Target, UDP-glucose 4-epimerase from Pseudomonadota: MILITGSEGLVGRATIRALADRGISCRQFDIARDPGQDTRNERSLEAAVEGVDGVLHLAAVSRVVWAQRDPKLAQEVNVAATQKLVDTVIRQKTRPWMIFASSREVYGEQGSLPVHEDAELSPMNIYARSKVAGEQMVAAAREAGVVSNIVRLSNVYGCTRDHADRVVTAFAHTAALGGELRLDGPENMFDFTHVDDVARGLVALIEATQTGKILPPIHLLTGRGTTLQMLADLAGRVARKPVSARNAPSRTYDVARFYGDPSRAKELLGWQAEVDIETGFARLADNFFEEAEAKTSSLALA

Starting minibinder, 76 residues: SRRELEDEFEKEREEIFKKANETADYFYKEKGYNVFDKESQKEYNEFREKVSEKSKALEEKFSELKDLEFIIDYGN

Co-folded model of the target and the binder:
Amino acid sequence: MILITGSEGLVGRATIRALADRGISCRQFDIARDPGQDTRNERSLEAAVEGVDGVLHLAAVSRVVWAQRDPKLAQEVNVAATQKLVDTVIRQKTRPWMIFASSREVYGEQGSLPVHEDAELSPMNIYARSKVAGEQMVAAAREAGVVSNIVRLSNVYGCTRDHADRVVTAFAHTAALGGELRLDGPENMFDFTHVDDVARGLVALIEATQTGKILPPIHLLTGRGTTLQMLADLAGRVARKPVSARNAPSRTYDVARFYGDPSRAKELLGWQAEVDIETGFARLADNFFEEAEAKTSSLALA
Amino acid sequence: SRRELEDEFEKEREEIFKKANETADYFYKEKGYNVFDKESQKEYNEFREKVSEKSKALEEKFSELKDLEFIIDYGN
């Protein structure tokens, strides 16, 4: 039995499916399921952790812009609630293991690419600082005998029900339905990682963690940089409706360029990404288009 | 125009976000703030609340921009 916080999110839903394929039971915990399933509620956390073998902690204010907009909420959810969850786990006599979902944002703007997991952390924004704090709390739980591991995710995409303002989701939606792409810094570059690959990596990390292994931080990513201009070009190539583009300046709170070295996940977990951005983006755009066609057909039959 | 209104909103929000980052850097880098020091957390929490209030006030000032989702998130 594994507790998954943030179970209704992009990564949560995909990981639950991957665990179900392995016959592994999950307890879901997300405010989108039930307002009482809030990681800030200590009583709810105690009930959720009772009897579990481990905790995969995905619940967060998960967007850089959201944390910049509401630093108070980011502190409450990403930091204070994470500490409450750690404390709850420590109080369990069985001492469940923990996996904390961190972010490549913790690296900040590095002087060289690709970025290795041992790079000195240099968070540039409120969200990144909150994730560094979460890493520290979860690692410190080891002093109380908790087997805890840290995974760092990088620009995950791949579901039409993801947040509409994530760049890959927004660009794929526009490719399917038409509109304008806004490129805030067309040379900004990211390591976009398909959610199905992330889910496979999380299953591998869960299996390693269940054996009692404490690992160094591992990032799950492709090792390839894709610029916003390259993503816009992909959108134009797969577009089903008219698409235009507009450039705007880069934002001061964003990391401008990032891709990581994927070798640690391969060495420690036998994992590597299998979906390239060309394939993953085209699939997402097609899924948006097919959903829109099905909705139009349903309205016509009604 | 709506684009002019959006540009004004984005300019003001960018200033709030930039100042929030500069203050966070000050607390973490200069004051030695860390997650385990509850005394230093109190002062920084007061600042966090002020930033959240300023952002809310800005969104109310520009409430005719009903879809405040026009900013695409490039970070995670």
């Amino acid at each position: 039995m594994i507790l998954i916080t943030g179970s209704e999110g992009l990564v949560g839903r995909a990981t639950i499916r991957a665990l179900a394929d392995r016959g592994i039971s999950c307890r879901q915990f997300d405010i989108a399921r039930d307002p009482g399933q809030d990681t800030r509620n200590e009583r709810s956390l105690e009930a959720a952790v009772e009897g579990v073998d481990g905790v995969l902690h995905l619940a967060a204010v998960s967007r850089v812009v959201w944390a910049q907009r509401d630093p108070k909420l980011a502190q409450e959810v990403n930091v204070a609630a994470t500490q409450k969850l750690v404390d709850t786990v420590i109080r369990q006599k069985t001492r469940p293991w923990m996996i904390f979902a961190s972010s490549r944002e913790v690296y900040g703007e590095q002087g060289s690419l690709p970025v290795h997991e041992d790079a000195e952390l240099s968070p540039m924004n409120i969200y990144a600082r909150s994730k560094v704090a979460g890493e520290q709390m979860v690692a410190a739980a080891r002093e109380a005998g908790v087997v805890s591991n840290i995974v760092r995710l990088s620009n995950v995409y791949g579901c039409t029900r993801d947040h509409a303002d994530r760049v890959v989701t927004a660009f794929a939606h526009t490719a399917a339905l038409g509109g304008e792409l806004r490129l805030d810094g067309p040379e900004n570059m990211f390591d976009f990682t398909h959610v199905d690959d992330v889910a496979r990596g999380l299953v591998a990390l869960i299996e390693a963690t269940q054996t009692g292994k404490i690992l160094p931080p591992i990032h799950l990513l492709t090792g390839r940089g894709t610029t916003l201009q390259m993503l816009a070009d992909l959108a134009g190539r797969v577009a089903r409706k008219p698409v235009s583009a507009r450039n705007a300046p880069s934002r001061t709170y964003d990391v401008a360029r990032f891709y990581g070295d994927p070798s640690r996940a391969k060495e420690l977990l036998g994992w590597q990404a299998e979906v390239d951005i060309e394939t993953g983006f085209a699939r997402l755009a097609d899924n948006f288009f097919e959903e829109a066609e099905a909705k139009t057909s349903s309205l016509a039959l009604a | 125009s709506r684009r002019e209104l959006e540009d004004e909103f984005e300019k003001e929000r960018e200033e709030i976000f930039k100042k929030a980052n500069e203050t966070a850097d000050y607390f973490y880098k200069e004051k030695g703030y860390n997650v385990f020091d509850k005394e230093s957390q109190k002062e920084y929490n007061e600042f966090r609340e002020k930033v959240s209030e300023k952002s809310k006030a800005l969104e109310e000032k520009f409430s005719e921009l009903k879809d405040l989702e026009f900013i695409i998130d490039y970070g995670n």

The site spanned target helices carrying Arg69, Pro71, Gln75 and Arg129, a strand carrying Arg182, and a loop around Thr252. The binder lay across it with two helices and their connecting loop, while its C-terminal tail reached toward target Val167. Every structure and binding outcome here was computed, not measured. Each step was made from, and compared with, the best design so far, called the parent.

## Step 1: position 14

Lysine went in place of Glu14, a helix 1 residue that hydrogen-bonded to target Thr252 and rested against it and Tyr253. Predicted affinity fell sharply, and the swap was dropped. The variant could not be placed reliably, possibly because lysine cannot accept hydrogen bonds as glutamate does and brought positive charge near target Arg251.

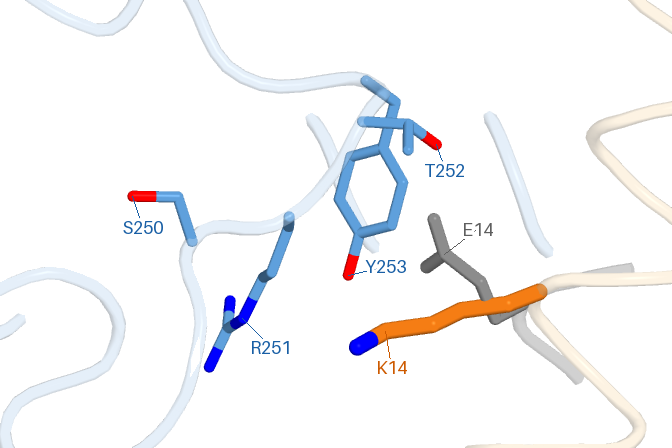
Lysine in place of Glu14, overlaid on the parent's pose by target Arg251, Thr252 and Tyr253, with the old side chain gray, the new one orange and target residues blue. These views use one predicted model apiece and draw its polar contacts as dashes; the text follows the consensus of the predictions, so the two can differ.

## Step 2: positions 25, 52 and 76

Tryptophan went in place of Asp25, Ser52 and Asn76. Asp25 in helix 1 had formed a salt bridge with target Arg129, Ser52 in helix 2 had hydrogen-bonded to target Asp70 and the Lys72 backbone, and the terminal Asn76 had only grazed the target.

The modelled interaction got much weaker, so the parent stayed. No dependable binding geometry emerged. Lost polar bonds and crowding by three large rings were both plausible causes.

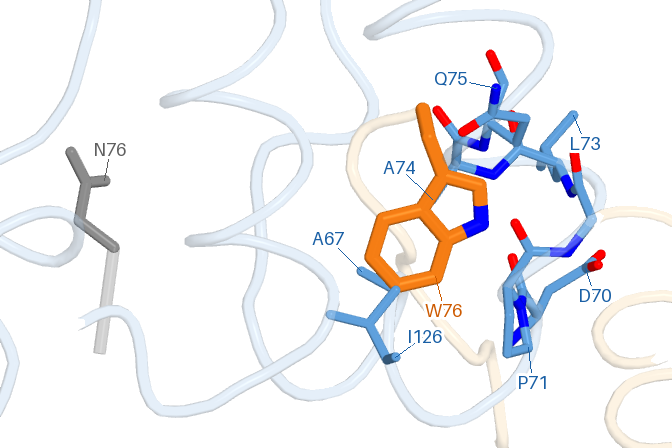
Tryptophan in place of Asn76, overlaid on the parent's pose, with target Asp70, Pro71, Lys72 and Gln75 among the residues drawn.

## Step 3: positions 14, 70 and 73

This step put glutamine in place of Glu14, leucine in place of Phe70 and serine in place of Asp73. Glu14 had engaged target Thr252 and Tyr253. In the tail, Phe70 had no lasting partner, while Asp73 paired with target Arg63, touched Val65 and made backbone bonds to Asp165 and Val167.

The variant was predicted to bind far more weakly and was set aside. Its placement was uncertain, though removing two interacting carboxylates offered a likely explanation.

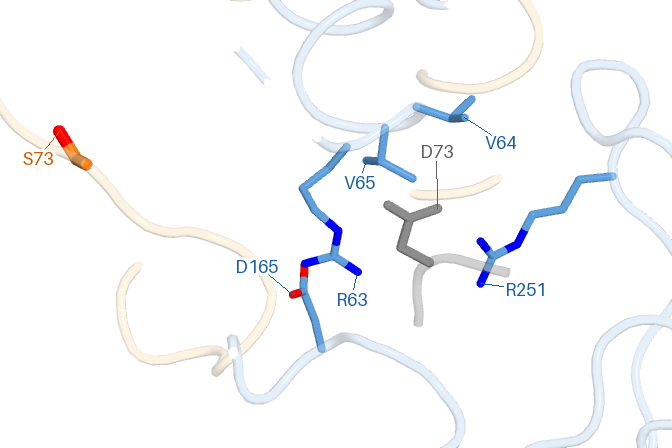
Serine in place of Asp73, overlaid on the parent's pose near target Arg63, Val65 and Asp165.

## Step 4: position 48

Leucine went in place of Arg48, which lay in helix 2 against target Pro71 and Gln75 and hydrogen-bonded to the latter. Predicted affinity increased greatly, and this variant became the parent.

Leu48 still touched both residues. Target Gln75 gained a hydrogen bond from binder Tyr33 and contact with binder Tyr44, although binder Tyr74 lost its bond to the target Arg182 backbone. A compact nonpolar side chain probably suited the proline ring and left room for the tyrosines around Gln75.

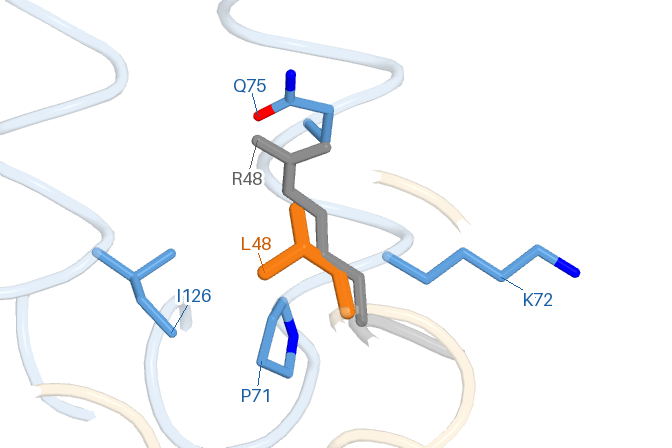
Leucine in place of Arg48, with target Pro71, Lys72, Gln75 and Ile126.

## Step 5: positions 28, 52 and 59

The swaps were aspartate in place of Tyr28, asparagine in place of Ser52 and glutamine in place of Glu59. Tyr28 in helix 1 had leaned on target Arg129. In helix 2, Ser52 had bonded to target Asp70 and Lys72, and Glu59 had a salt bridge to target Arg69.

The modelled interface deteriorated severely, and the parent was kept. With no trustworthy arrangement to inspect, the lost charge pair and extra bulk at position 52 remained only candidate causes.

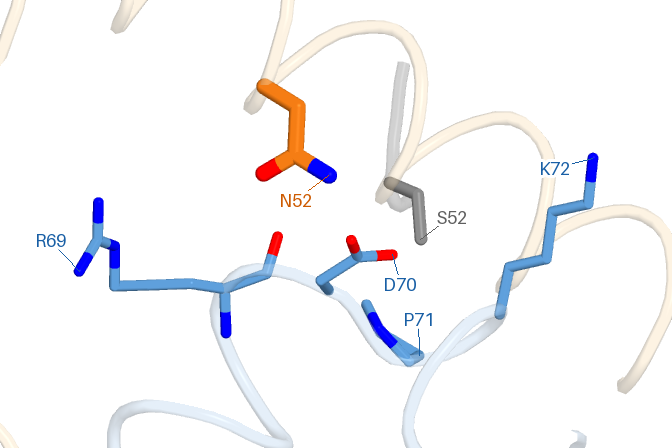
Asparagine in place of Ser52, overlaid on the parent's pose beside target Arg69, Asp70, Pro71 and Lys72.

## Step 6: positions 48, 59 and 76

Isoleucine went in place of Leu48, aspartate in place of Glu59 and glutamate in place of Asn76. Leu48 had touched target Pro71 and Gln75, Glu59 had paired with target Arg69, and Asn76 had rested on target Val64. Predicted affinity decreased steeply, and none of the swaps was retained.

Ile48 met target Pro71, Lys72 and Ile126 but left Gln75. Asp59 seemed too short to hold target Arg69, and Glu76 made only glancing contacts. Binder Tyr33 and Ser52 also lost their respective bonds to target Gln75 and Asp70.

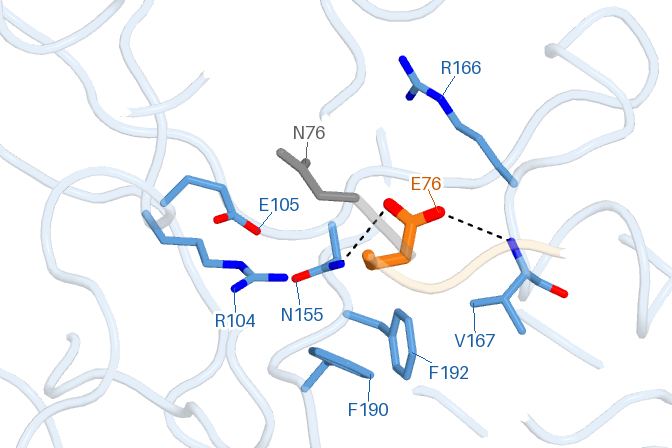
Glutamate in place of Asn76, near target Arg104, Glu105, Asn155 and Arg166.

## Step 7: position 8

Alanine went in place of Glu8, a helix 1 residue without persistent target contact. Predicted affinity was essentially unchanged, and the parent stayed. Ala8 found no partner either, consistent with a position outside the interface.

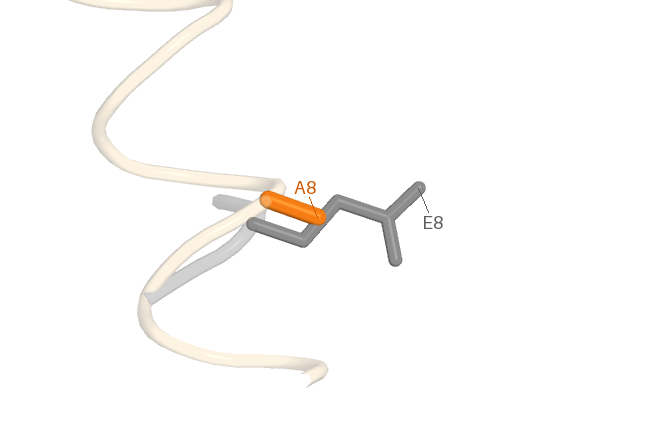
Alanine in place of Glu8, with no target residue near enough to draw.

## Step 8: positions 8, 28 and 69

Alanine in place of Glu8 was combined with leucine in place of Tyr28 and, in the tail, asparagine in place of Glu69. Of the old residues, only Tyr28 had a regular partner, target Arg129. The variant was predicted to bind more tightly, and all three swaps passed into the new parent.

Leu28 kept the contact with target Arg129, which also gained a hydrogen bond from binder Asn21 and contact with binder Ala24. Binder Arg13 left the like-charged target Arg69 and bonded to Tyr253, while binder Asn21 released target Gln68. The smaller leucine may have let helix 1 settle around Arg129, but its effect was not separated from that of the other swaps.

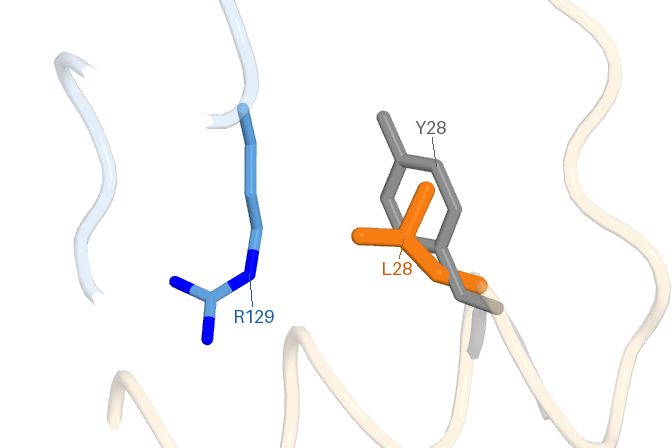
Leucine in place of Tyr28, beside target Arg129.

## Step 9: position 21

Leucine went in place of Asn21, which hydrogen-bonded from helix 1 to target Arg129 through both backbone and side chain. The modelled interaction got weaker, and the swap was discarded.

Leu21 lay instead against target Asn125, Ile126 and Tyr253, and binder Glu14 lost part of its hold on target Thr252. The new packing apparently did not repay the lost hydrogen bonds.

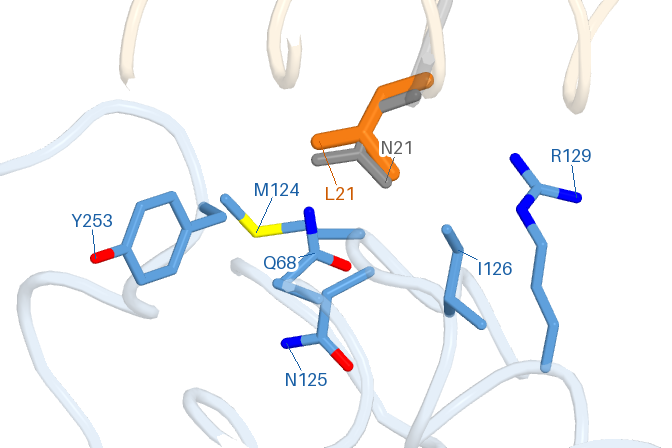
Leucine in place of Asn21, among target Asn125, Ile126, Arg129 and Tyr253.

## Step 10: positions 3, 55 and 74

This step put glutamate in place of Arg3, phenylalanine in place of Ser55 and valine in place of Tyr74. Arg3 in helix 1 had paired with target Glu180, and Ser55 in helix 2 had bonded to the target Arg69 backbone. Tyr74 in the tail had nestled among target Val167, Asp184, Phe190, Leu228 and Arg251, hydrogen-bonding to Asp184 and the Arg182 backbone.

Predicted affinity fell a long way, leaving the parent in place. Glu3 had no stable partner, and Phe55 touched target Arg69 without the hydrogen bond. Val74 kept the nonpolar neighbors but lacked tyrosine's reach and hydroxyl. Any of these losses could have contributed.

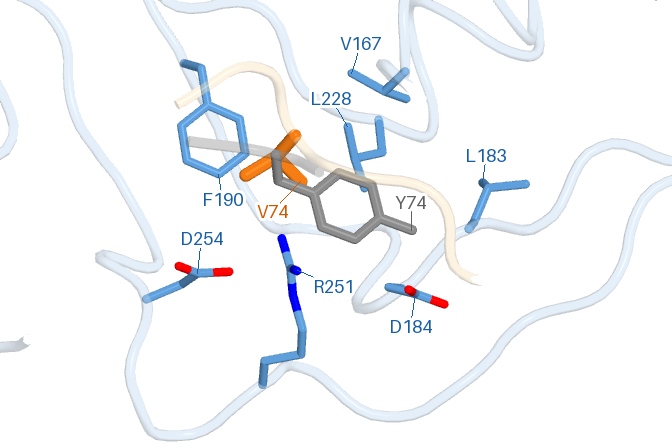
Valine in place of Tyr74, with target Val167, Asp184, Phe190, Leu228 and Arg251.

## Step 11: positions 21, 68 and 74

Tyrosine went in place of Asn21, glutamate in place of Leu68 and leucine in place of Tyr74. Asn21 had bonded to target Arg129, Leu68 in the tail had touched target Arg69, and Tyr74 had filled the pocket by target Asp184. The modelled interface deteriorated markedly, and the swaps were dropped.

Tyr21 moved to target Met124 and Asn125, Glu68 made no lasting contact, and Leu74 retained only target Val167. As in steps 9 and 10, packing seemed a poor substitute for the hydrogen bonds at positions 21 and 74.

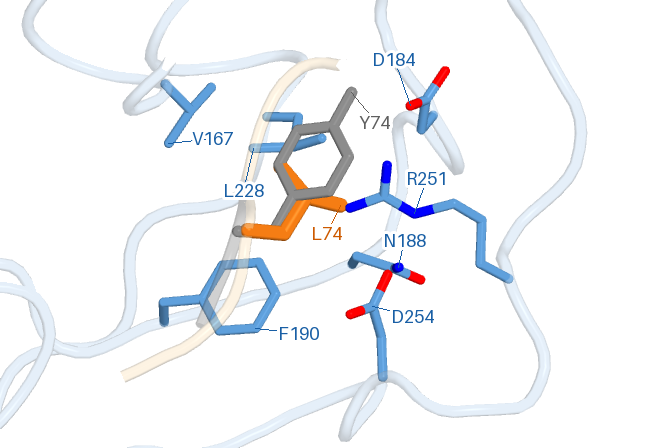
Leucine in place of Tyr74, near target Val167, Asp184, Phe190 and Leu228.

## Step 12: positions 10, 48 and 73

The swaps were phenylalanine in place of Glu10, arginine in place of Leu48 and serine in place of Asp73. Glu10 in helix 1 had a salt bridge to target Arg182, and Leu48 had covered target Pro71 and Gln75. Asp73 had bonded to the target backbone at Val64, Val65, Asp165 and Val167.

This combination was predicted to bind much more weakly and was not kept. It gave no credible binding mode. Undoing step 4 probably hurt, and losing two carboxylates may have added to the cost.

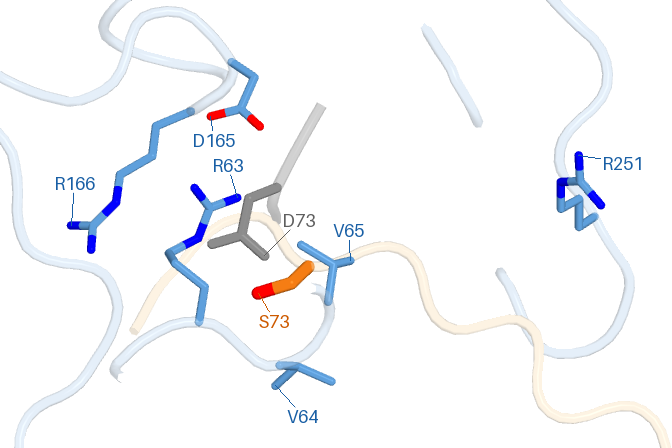
Serine in place of Asp73, overlaid on the parent's pose by target Arg63, Val64, Val65 and Asp165.

## Step 13: positions 17, 72 and 76

Leucine went in place of Phe17, asparagine in place of Ile72 and threonine in place of Asn76. Phe17 in helix 1 had contacted target Gln68, Arg69 and Tyr253. In the tail, Ile72 had rested on target Val167 and Arg182, and Asn76 had hydrogen-bonded to target Ser62, Glu105, Tyr127 and Asn155.

A large decrease in predicted affinity followed, so the parent stood. Leu17 lost target Arg69, Asn72 traded its packing for a bond to the target Arg182 backbone, and Thr76 kept the target Ser62 bond but merely touched Tyr127. The salt bridges of binder Arg3 and Glu10 also vanished, suggesting a wider disturbance.

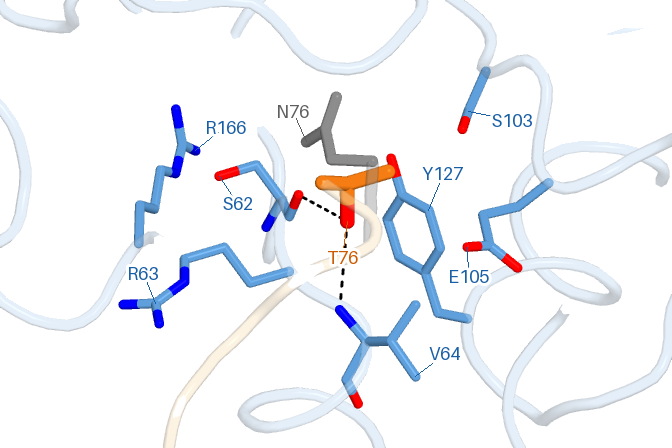
Threonine in place of Asn76, with target Ser62, Glu105, Tyr127 and Arg166.

## Step 14: position 10

Leucine went in place of Glu10, the salt-bridge partner of target Arg182. Predicted affinity fell, and the swap was left out. Leu10 only brushed that arginine, and binder Arg13 gave up target Tyr253 and again approached the like-charged Arg69. The missing charge pair was the simplest explanation.

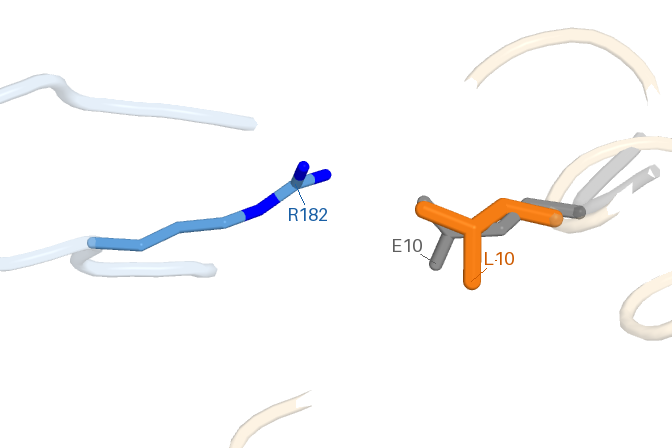
Leucine in place of Glu10, beside target Arg182.

## The best design and what the predictions favored

The best design came from step 8. It carried alanine in place of Glu8, leucine in place of both Tyr28 and Arg48, and asparagine in place of Glu69. It was predicted to bind far more tightly than the start, with a confidently modelled interface.

Final sequence: SRRELEDAFEKEREEIFKKANETADYFLKEKGYNVFDKESQKEYNEFLEKVSEKSKALEEKFSELKDLNFIIDYGN

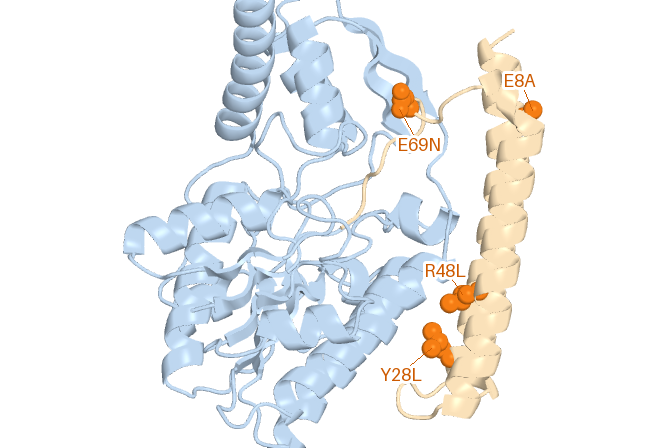
The whole final complex, with the target pale blue, the binder pale orange and side chains that differ from the start as orange spheres.

Single swaps gave the firmest guidance. The predictions favored leucine over arginine at binder position 48, against target Pro71 and Gln75. Along helix 1 they favored specific polar partners: glutamate at 10 for target Arg182, glutamate at 14 for target Thr252 and asparagine at 21 for target Arg129.

Combined swaps gave more tentative support to binder Phe17 and Leu28 for packing, Asp25 and Glu59 opposite target arginines, and small hydrogen-bonding serines at 52 and 55. In the tail, they pointed to nonpolar Ile72, acidic Asp73, the ring and hydroxyl of Tyr74, and the amide of Asn76. Binder Val35 and Phe36 covered the patch around target Met137 but were never varied.

The predictions disfavored reversing or removing the binder's interface acids and exchanging hydrogen bonds for nonpolar bulk. Variants that enlarged the serines or shortened Tyr74 also fared poorly, always alongside other swaps.